User: The target is a MarR family transcriptional regulator from Lactobacillus.

Target sequence: MNLKKHESISELVNLASVRATYAYEQYDKLMGITQYESIILYELFTHPRLSQKELVYRSGIPKQSISKGIHNLAELGYLEISSADQDKRVKYCSLTESGLAYAREKEGEILAIEKKVIDKLGFDRAALACQILAEWSDLLSKEIANLKEKKQK

Starting nanobody, numbered sequentially: QVQLQESGGGLVQAGGSLRLSCAASGTLYDDEILGWYRQAPGKERELVASIVLGNVTNYADSVKGRFTISRDNAKNTVYLQMNSLKPEDTAVYYCAVGFLSLRMGGRYSQYWGQGTQVTVSS

Backbone model:
């Protein structure tokens, strides 16, 4: 089946995204952790304090799964929850001392790998790729939302 | 939960300048994409300027050389300095913060401000 030129571009972008996700999954398998645990650990290792909403927003993982992952890591003693100074309804997550050591063991090498990849691509090229993918995602989401609104009428 | 509040819009004569501000209710991280968008009457919203990786700036061709995006980490604030304004710059300007997750298949999530009106008279 032959695709038009612009359809081939969409397929290649999607394939690149799938291959990147697969590479991360292979890393997580090597480290003996689940994808969701890996993402929570990575985010809290690189950002010392995040709310549950921020974890959902940054990861795209469903709220219930984030809540379960937070609970499990807290039970293992790796994560603690604290209240914001100015708004007690906002709960923040951070790694404990043992959680920091565990995250360093599990996520330290992927951080180094990511830096190597960026260095080989070039900083400006990597930044441009991020901008283009963000714009692509925004435009795609907008057009799908327009279609959804049209079909509900 | 990051909330964004724009300010600094208003009415200005062509050739004039304005500085827009976008105050965030929480920390703005270097791995987030900070952006200004605009929507003119009868047109679709378009990206005007962005900061990627904390300090790499990008601009739409229509504003390059006239607009400057910047950030102040201490104030969790993003700015858009708009110089040499033209009537076609008239629009509602929106601040946005986004995150691109390659681990989740390139998923891109954004928070938006309420917008601030900029009107450039001829």
């Amino acid at each position: 089946m032959n695709l038009k030129k612009h359809e081939s571009i969409s397929e290649l972008v999607n394939l690149a995204s799938v291959r990147a996700t697969y590479a991360y999954e292979q890393y997580d398998k090597l480290m003996g952790i689940t994808q969701y645990e890996s993402i929570i650990l990575y985010e809290l290792f690189t950002h010392p304090r995040l709310s549950q909403k921020e974890l959902v927003y940054r990861s795209g993982i469903p709220k219930q799964s984030i809540s379960k992952g937070i609970h499990n890591l807290a039970e293992l003693g790796y994560l603690e929850i604290s209240s914001a100074d100015q708004d007690k309804r906002v709960k923040y997550c951070s790694l404990t001392e043992s959680g920091l050591a565990y995250a360093r063991e599990k996520e330290g090498e992927i951080l180094a790998i990511e830096k190597k990849v960026i260095d080989k691509l070039g900083f400006d090229r990597a930044a441009l790729a991020c901008q283009i993918l963000a714009e692509w995602s925004d435009l795609l989401s907008k057009e799908i939302a327009n279609l959804k609104e049209k079909k509900q009428k | 939960q990051v909330q964004l509040q724009e300010s600094g819009g208003g009415l200005v004569q062509a050739g004039g300048s304005l500085r827009l501000s976008c105050a965030a209710s929480g920390t703005l991280y270097d791995d987030e994409i900070l952006g200004w968008y605009r929507q003119a009457p009868g047109k679709e919203r378009e990206l005007v300027a962005s900061i990627v990786l904390g300090n790499v700036t990008n601009y739409a061709d229509s504003v390059k050389g006239r607009f400057t995006i910047s950030r102040d980490n201490a104030k969790n604030t993003v700015y858009l300095q708009m110089n040499s304004l033209k009537p076609e710059d008239t629009a509602v300007y929106y601040c946005a913060v986004g995150f691109l997750s390659l681990r989740m298949g390139g998923r891109y999530s954004q928070y938006w401000g309420q917008g601030t009106q900029v009107t450039v008279s001829s």

Model: All structures and effects on binding here are computed predictions, not measurements.

User: The binder's Asn58 hydrogen-bonds to target Gln131, and its Met104 rests against target Ile39 and Ile61. Verdict on Asn58→Arg + Met104→Gln?

Model: Beneficial, by prediction, so this candidate becomes the parent sequence. The new arginine lies against target Leu128 and Gln131, while Gln104 keeps the Ile39 contact and hydrogen-bonds to the target's Ser59 backbone. Either replacement could explain the gain.

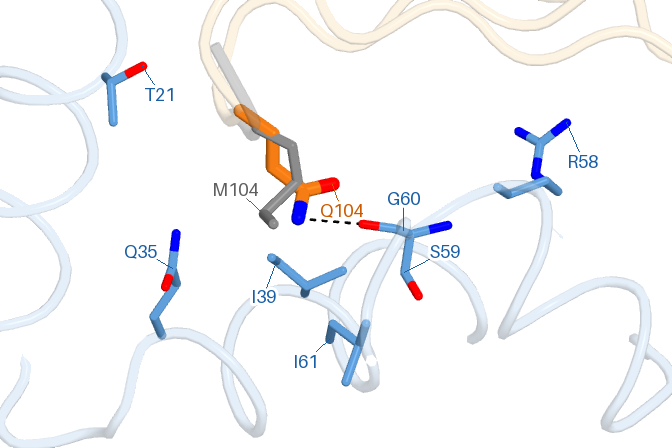
Met104→Gln near target Ile39, Ser59 and Ile61, with the old side chain gray, the new one orange and target residues blue. The close-ups each come from a single predicted structure, whose polar contacts are dashed; the text follows the consensus of the predictions, so the two can differ.

User: Binder Leu102 grazes target Thr21, to which Gly105 makes a backbone hydrogen bond. With Leu102→Ile + Gly105→Ser, does the binder become less sticky?

Model: Yes, it is predicted to be less sticky, so the parent sequence stays. Both new residues hydrogen-bond to Thr21, but binder Gln104 loses target Ile39 and Ser59, suggesting an unfavorable shift in the CDR3 loop.

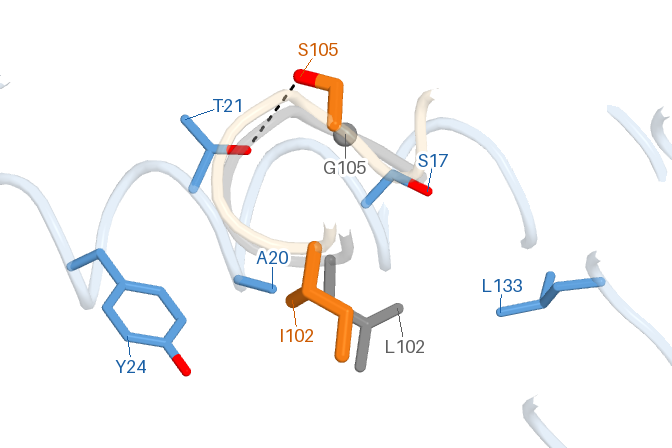
Leu102→Ile + Gly105→Ser near target Ser17, Thr21 and Tyr24.

User: Binder Ser109 touches target Tyr57, and Gln110 skims target Tyr57 and Asp138. Does Ser109→Tyr + Gln110→Tyr make a weaker binder?

Model: Yes, far weaker as modelled, and it is dropped. The tyrosines contact Tyr57 and Asp138 respectively, but binder Gln104 loses its bond to target Ser59. The rings may be too bulky here.

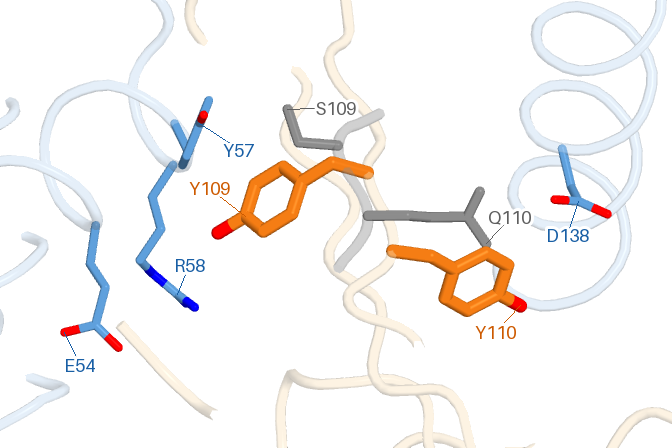
Ser109→Tyr + Gln110→Tyr near target Tyr57 and Asp138.

User: Binder Asp31 pairs with target His47 and Arg58, while Val52 sits against target Ala127 and Gln131. Would you expect Asp31→Glu + Val52→Ala to loosen the hold?

Model: Yes, the predicted hold loosens, so neither is kept. Glutamate preserves the pairings, but alanine no longer reaches Ala127, and lost packing may be the cost.

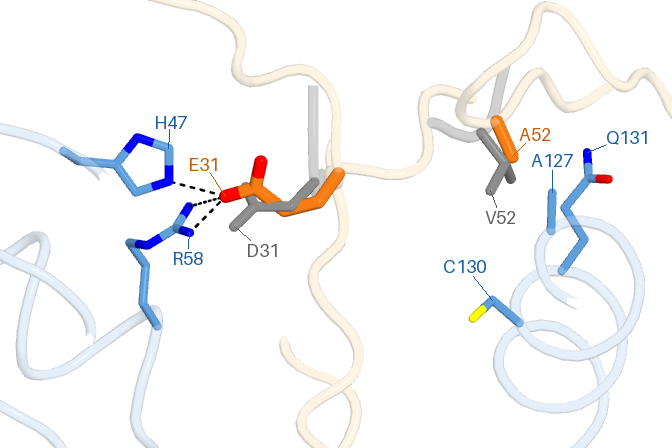
Asp31→Glu + Val52→Ala near target His47, Arg58, Ala127 and Gln131.

User: Binder Arg103 salt-bridges to target Asp28, hydrogen-bonds to Ser38 and lies along Tyr24 and Ile39. Binder Gln104 contacts target Ile39 and Ser59. Should Arg103→Thr + Gln104→Met be considered a gain-of-binding variant?

Model: No, predicted binding falls sharply, and the parent sequence stands. Threonine retains only Tyr24, while methionine touches target Ser59 and Ile61. Losing arginine's polar contacts is the likeliest cause.

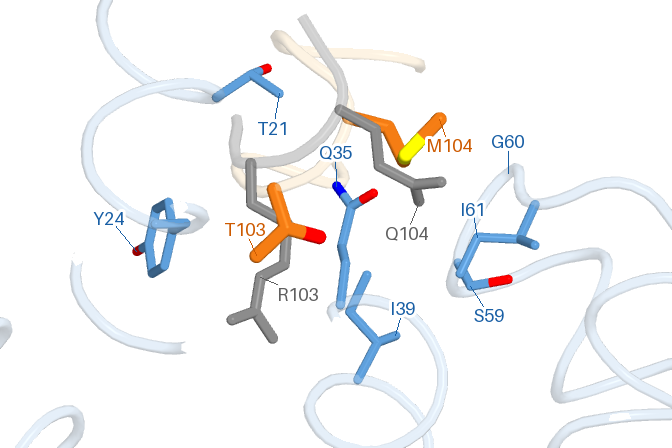
Arg103→Thr + Gln104→Met near target Tyr24, Ile39, Ser59 and Ile61.

User: Binder Leu53 covers target Phe123 and Ala127, and binder Arg58 meets target Leu128 and Gln131. Verdict on Leu53→Gly + Arg58→Leu?

Model: About neutral in the predictions, so it is not adopted. Glycine makes no steady contact and Leu58 keeps only Gln131, suggesting that the lost packing matters little.

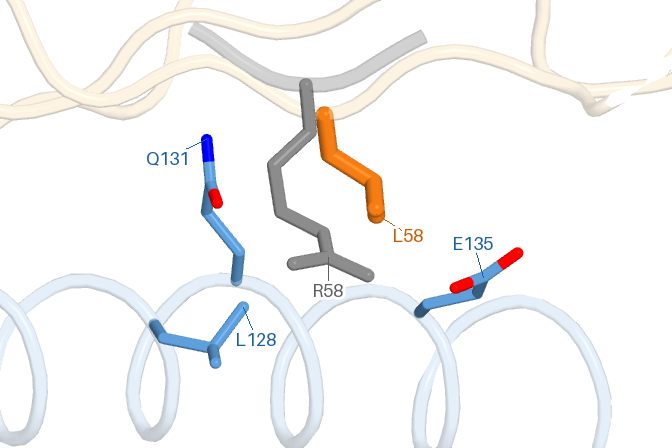
Arg58→Leu near target Leu128, Gln131 and Glu135.

User: Binder Ile33 brushes target Cys130 and Ala134, and Gly106 brushes target Ser17 and Ser137. Is Ile33→Ala + Gly106→Ser less sticky?

Model: Yes, much less sticky by prediction, and it is discarded. Serine hydrogen-bonds to Ser17, but alanine has no steady contact, and backbone bonds to target Tyr57 and Gln131 disappear. The loops may need isoleucine's bulk, glycine's flexibility or both.

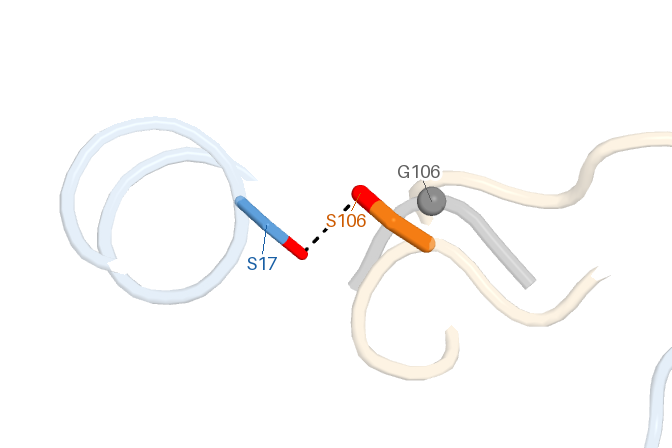
Gly106→Ser near target Ser17.

User: Binder Leu53 rests on target Phe123 and Ala127, and Gln104 meets target Ile39 and Ser59. Does Leu53→Gly + Gln104→Leu weaken the binder?

Model: No, computed binding is about unchanged, and the parent sequence stays. Glycine only grazes Phe123, while Leu104 nestles against target Tyr36, Ile39 and Ile61. Hydrophobic packing may make up for glutamine's hydrogen bond.

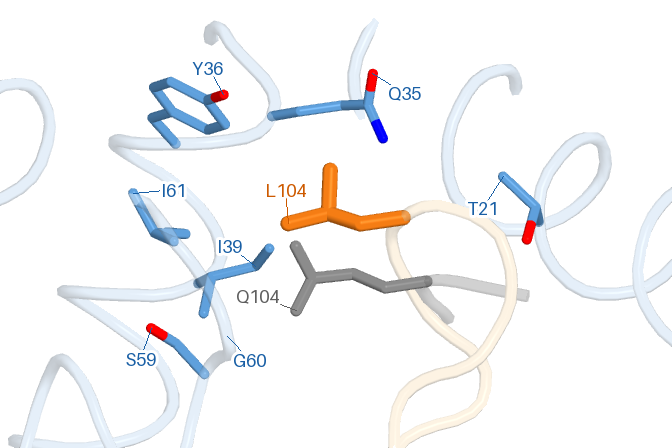
Gln104→Leu near target Tyr36, Ile39 and Ile61.

User: Binder Ser50 hydrogen-bonds to target Gln131, and Leu53 touches target Phe123 and Ala127. Would you expect Ser50→Tyr + Leu53→Ile to loosen the hold?

Model: Yes, the modelled hold loosens greatly, so it is dropped. Isoleucine keeps leucine's contacts. Tyrosine presses on target Gln131 and Glu135 without the hydrogen bond, and binder Leu47, Val56 and Arg58 lose contacts, which suggests crowding.

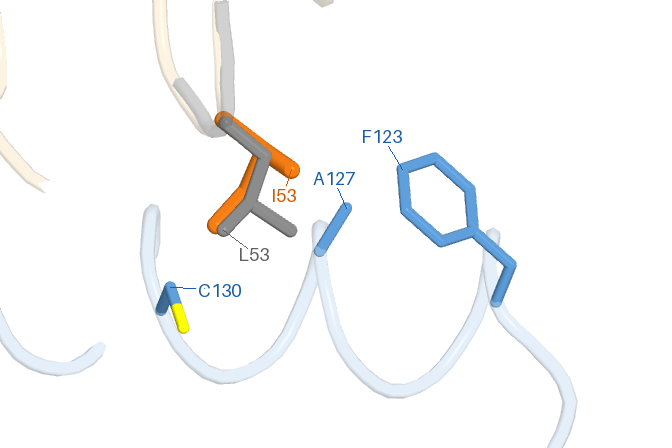
Leu53→Ile near target Phe123, Ala127 and Cys130.

User: Binder Ser50 bonds to target Gln131, and Arg103 to target Asp28 and Ser38. Is Ser50→Asp + Arg103→Leu a gain-of-binding variant?

Model: No, a large predicted loss rules it out. Aspartate keeps the Gln131 bond. Leucine still touches target Tyr24 and Ile39 but cannot bond to Asp28 or Ser38, so packing alone seems insufficient.

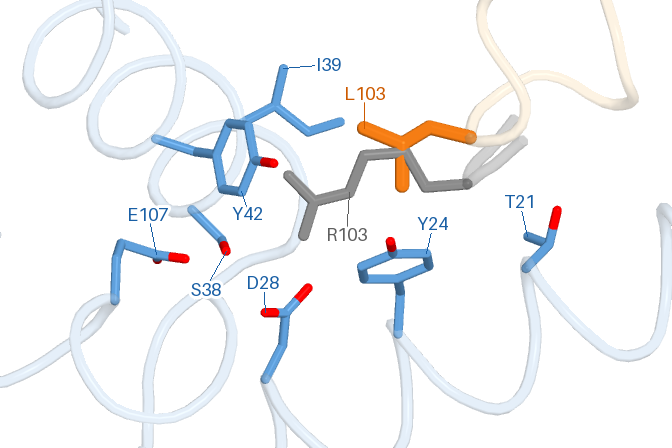
Arg103→Leu near target Tyr24, Asp28, Ser38 and Ile39.

User: Binder Arg58 contacts target Leu128 and Gln131, while Phe99 lies against the target's Tyr57 and Arg58. Verdict on Arg58→Thr + Phe99→Lys?

Model: Roughly neutral as computed, leaving the parent sequence in place. Threonine scarcely reaches the target. Lysine preserves phenylalanine's contacts despite the nearby positive charge of target Arg58, so the ring appears dispensable.

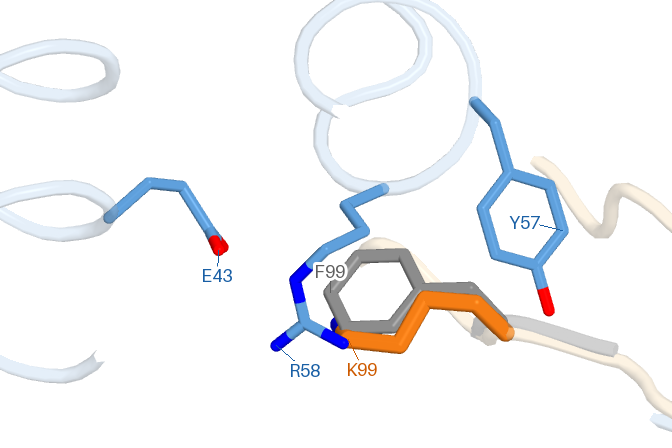
Phe99→Lys near target Glu43, Tyr57 and Arg58.

User: Binder Arg103 engages target Asp28 and Ser38, and Ser109 touches target Tyr57. With Arg103→Met + Ser109→Val, is the binder less sticky?

Model: Yes, less sticky in the predictions, and neither is kept. Methionine fits against target Tyr24, Ile39 and Tyr42, while valine only skims Tyr57. The missing salt bridge and hydrogen bond probably contribute again.

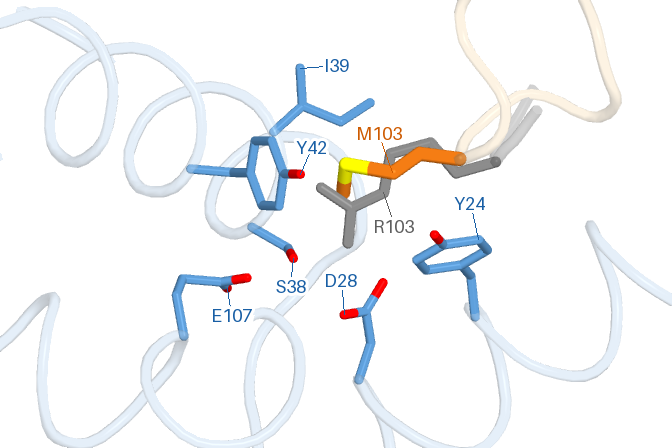
Arg103→Met near target Tyr24, Asp28, Ile39 and Tyr42.

User: Binder Phe99 rests on target Tyr57 and Arg58, and Gln110 hardly reaches target Asp138. Does Phe99→Arg + Gln110→Lys make a weaker binder?

Model: No, a stronger one is predicted, and it becomes the parent sequence. Arg99 keeps the packing, salt-bridges to target Glu43 and hydrogen-bonds to the target's Arg58 backbone. Lys110 salt-bridges to Asp138. Charge pairing probably helps, though neither replacement can be credited alone.

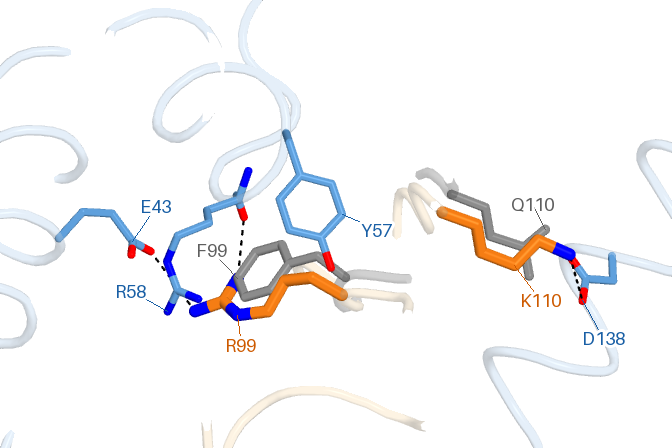
Phe99→Arg + Gln110→Lys near target Glu43, Tyr57, Arg58 and Asp138.

User: Binder Glu32 hydrogen-bonds to target Tyr57, and Tyr108 covers target Ala134, Ser137 and Asp138. Would you expect Glu32→Gln + Tyr108→Gly to loosen the hold?

Model: Yes, the predicted hold is far looser, so it is set aside. Both new residues make only glancing contact. The lost ring packing, the lost hydrogen bond or a floppier loop could be responsible.

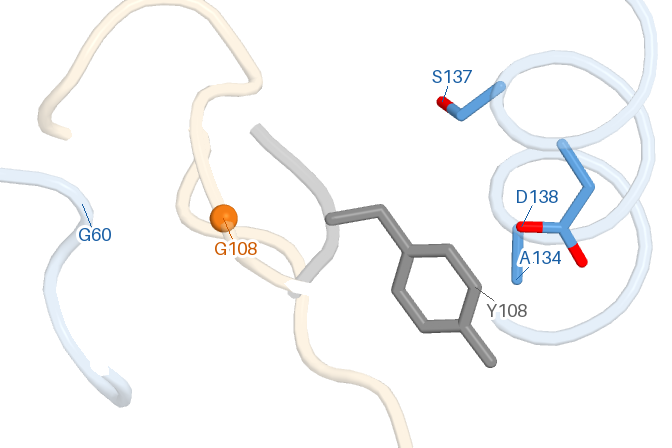
Tyr108→Gly near target Gly60, Ala134, Ser137 and Asp138.

User: Binder Leu53 touches target Phe123, and Ser109 touches target Tyr57. Should Leu53→Gly + Ser109→Asn be considered a gain-of-binding variant?

Model: Yes, it gains predicted binding and becomes the parent sequence. Glycine just brushes Phe123, while asparagine keeps the Tyr57 contact and hydrogen-bonds to its backbone. Earlier candidates with Leu53→Gly come out neutral, which hints at asparagine without isolating it.

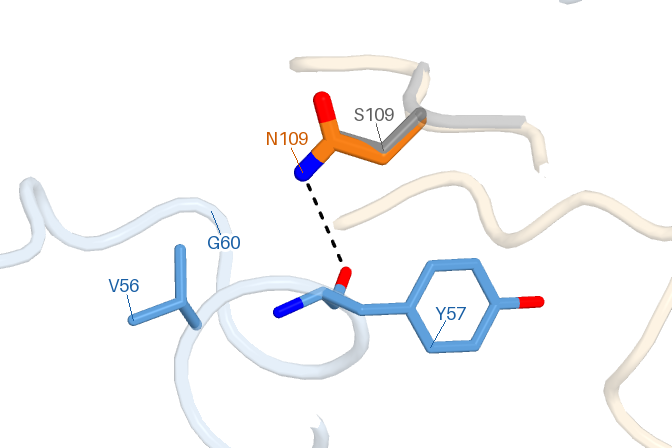
Ser109→Asn near target Val56, Tyr57 and Gly60.

User: Which candidate is best overall?

Model: The one carrying Leu53→Gly + Asn58→Arg + Phe99→Arg + Met104→Gln + Ser109→Asn + Gln110→Lys. It is predicted to bind far better than the start, with a confidently modelled interface.

Final sequence: QVQLQESGGGLVQAGGSLRLSCAASGTLYDDEILGWYRQAPGKERELVASIVGGNVTRYADSVKGRFTISRDNAKNTVYLQMNSLKPEDTAVYYCAVGRLSLRQGGRYNKYWGQGTQVTVSS

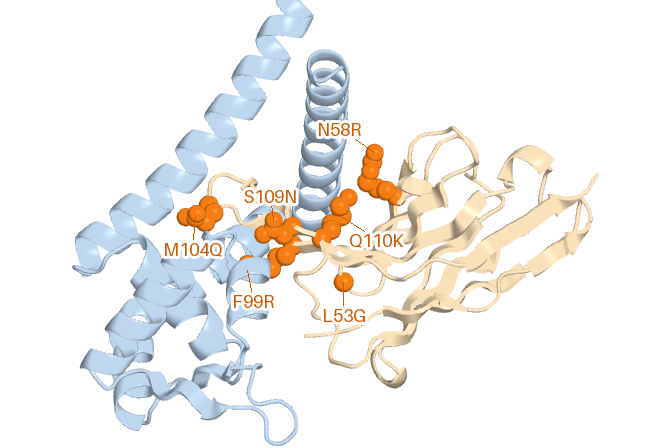
The final complex, with the target pale blue, the binder pale orange and side chains that differ from the start as orange spheres.

User: What does this target want from a binder?

Model: The predictions favor a CDR3 whose long, positive side chains reach the target's acidic residues: Arg103 to Asp28 and Glu107, Arg99 to Glu43, and Lys110 to Asp138. They also favor binder Tyr108 against the target helix around Ala134, a compact hydrogen-bonding residue at 109 beside target Tyr57, and a small polar one at 50 facing target Gln131. Binder position 104 appears to accept glutamine or leucine, and 53 and 58 seem tolerant.

Because the replacements come in pairs, individual blame is inferred. Still, the predictions argue against replacing binder Arg103, shrinking Ile33, Val52 or Tyr108, putting large rings at 50, 109 or 110, and giving Gly105 or Gly106 a side chain, even one that adds a hydrogen bond.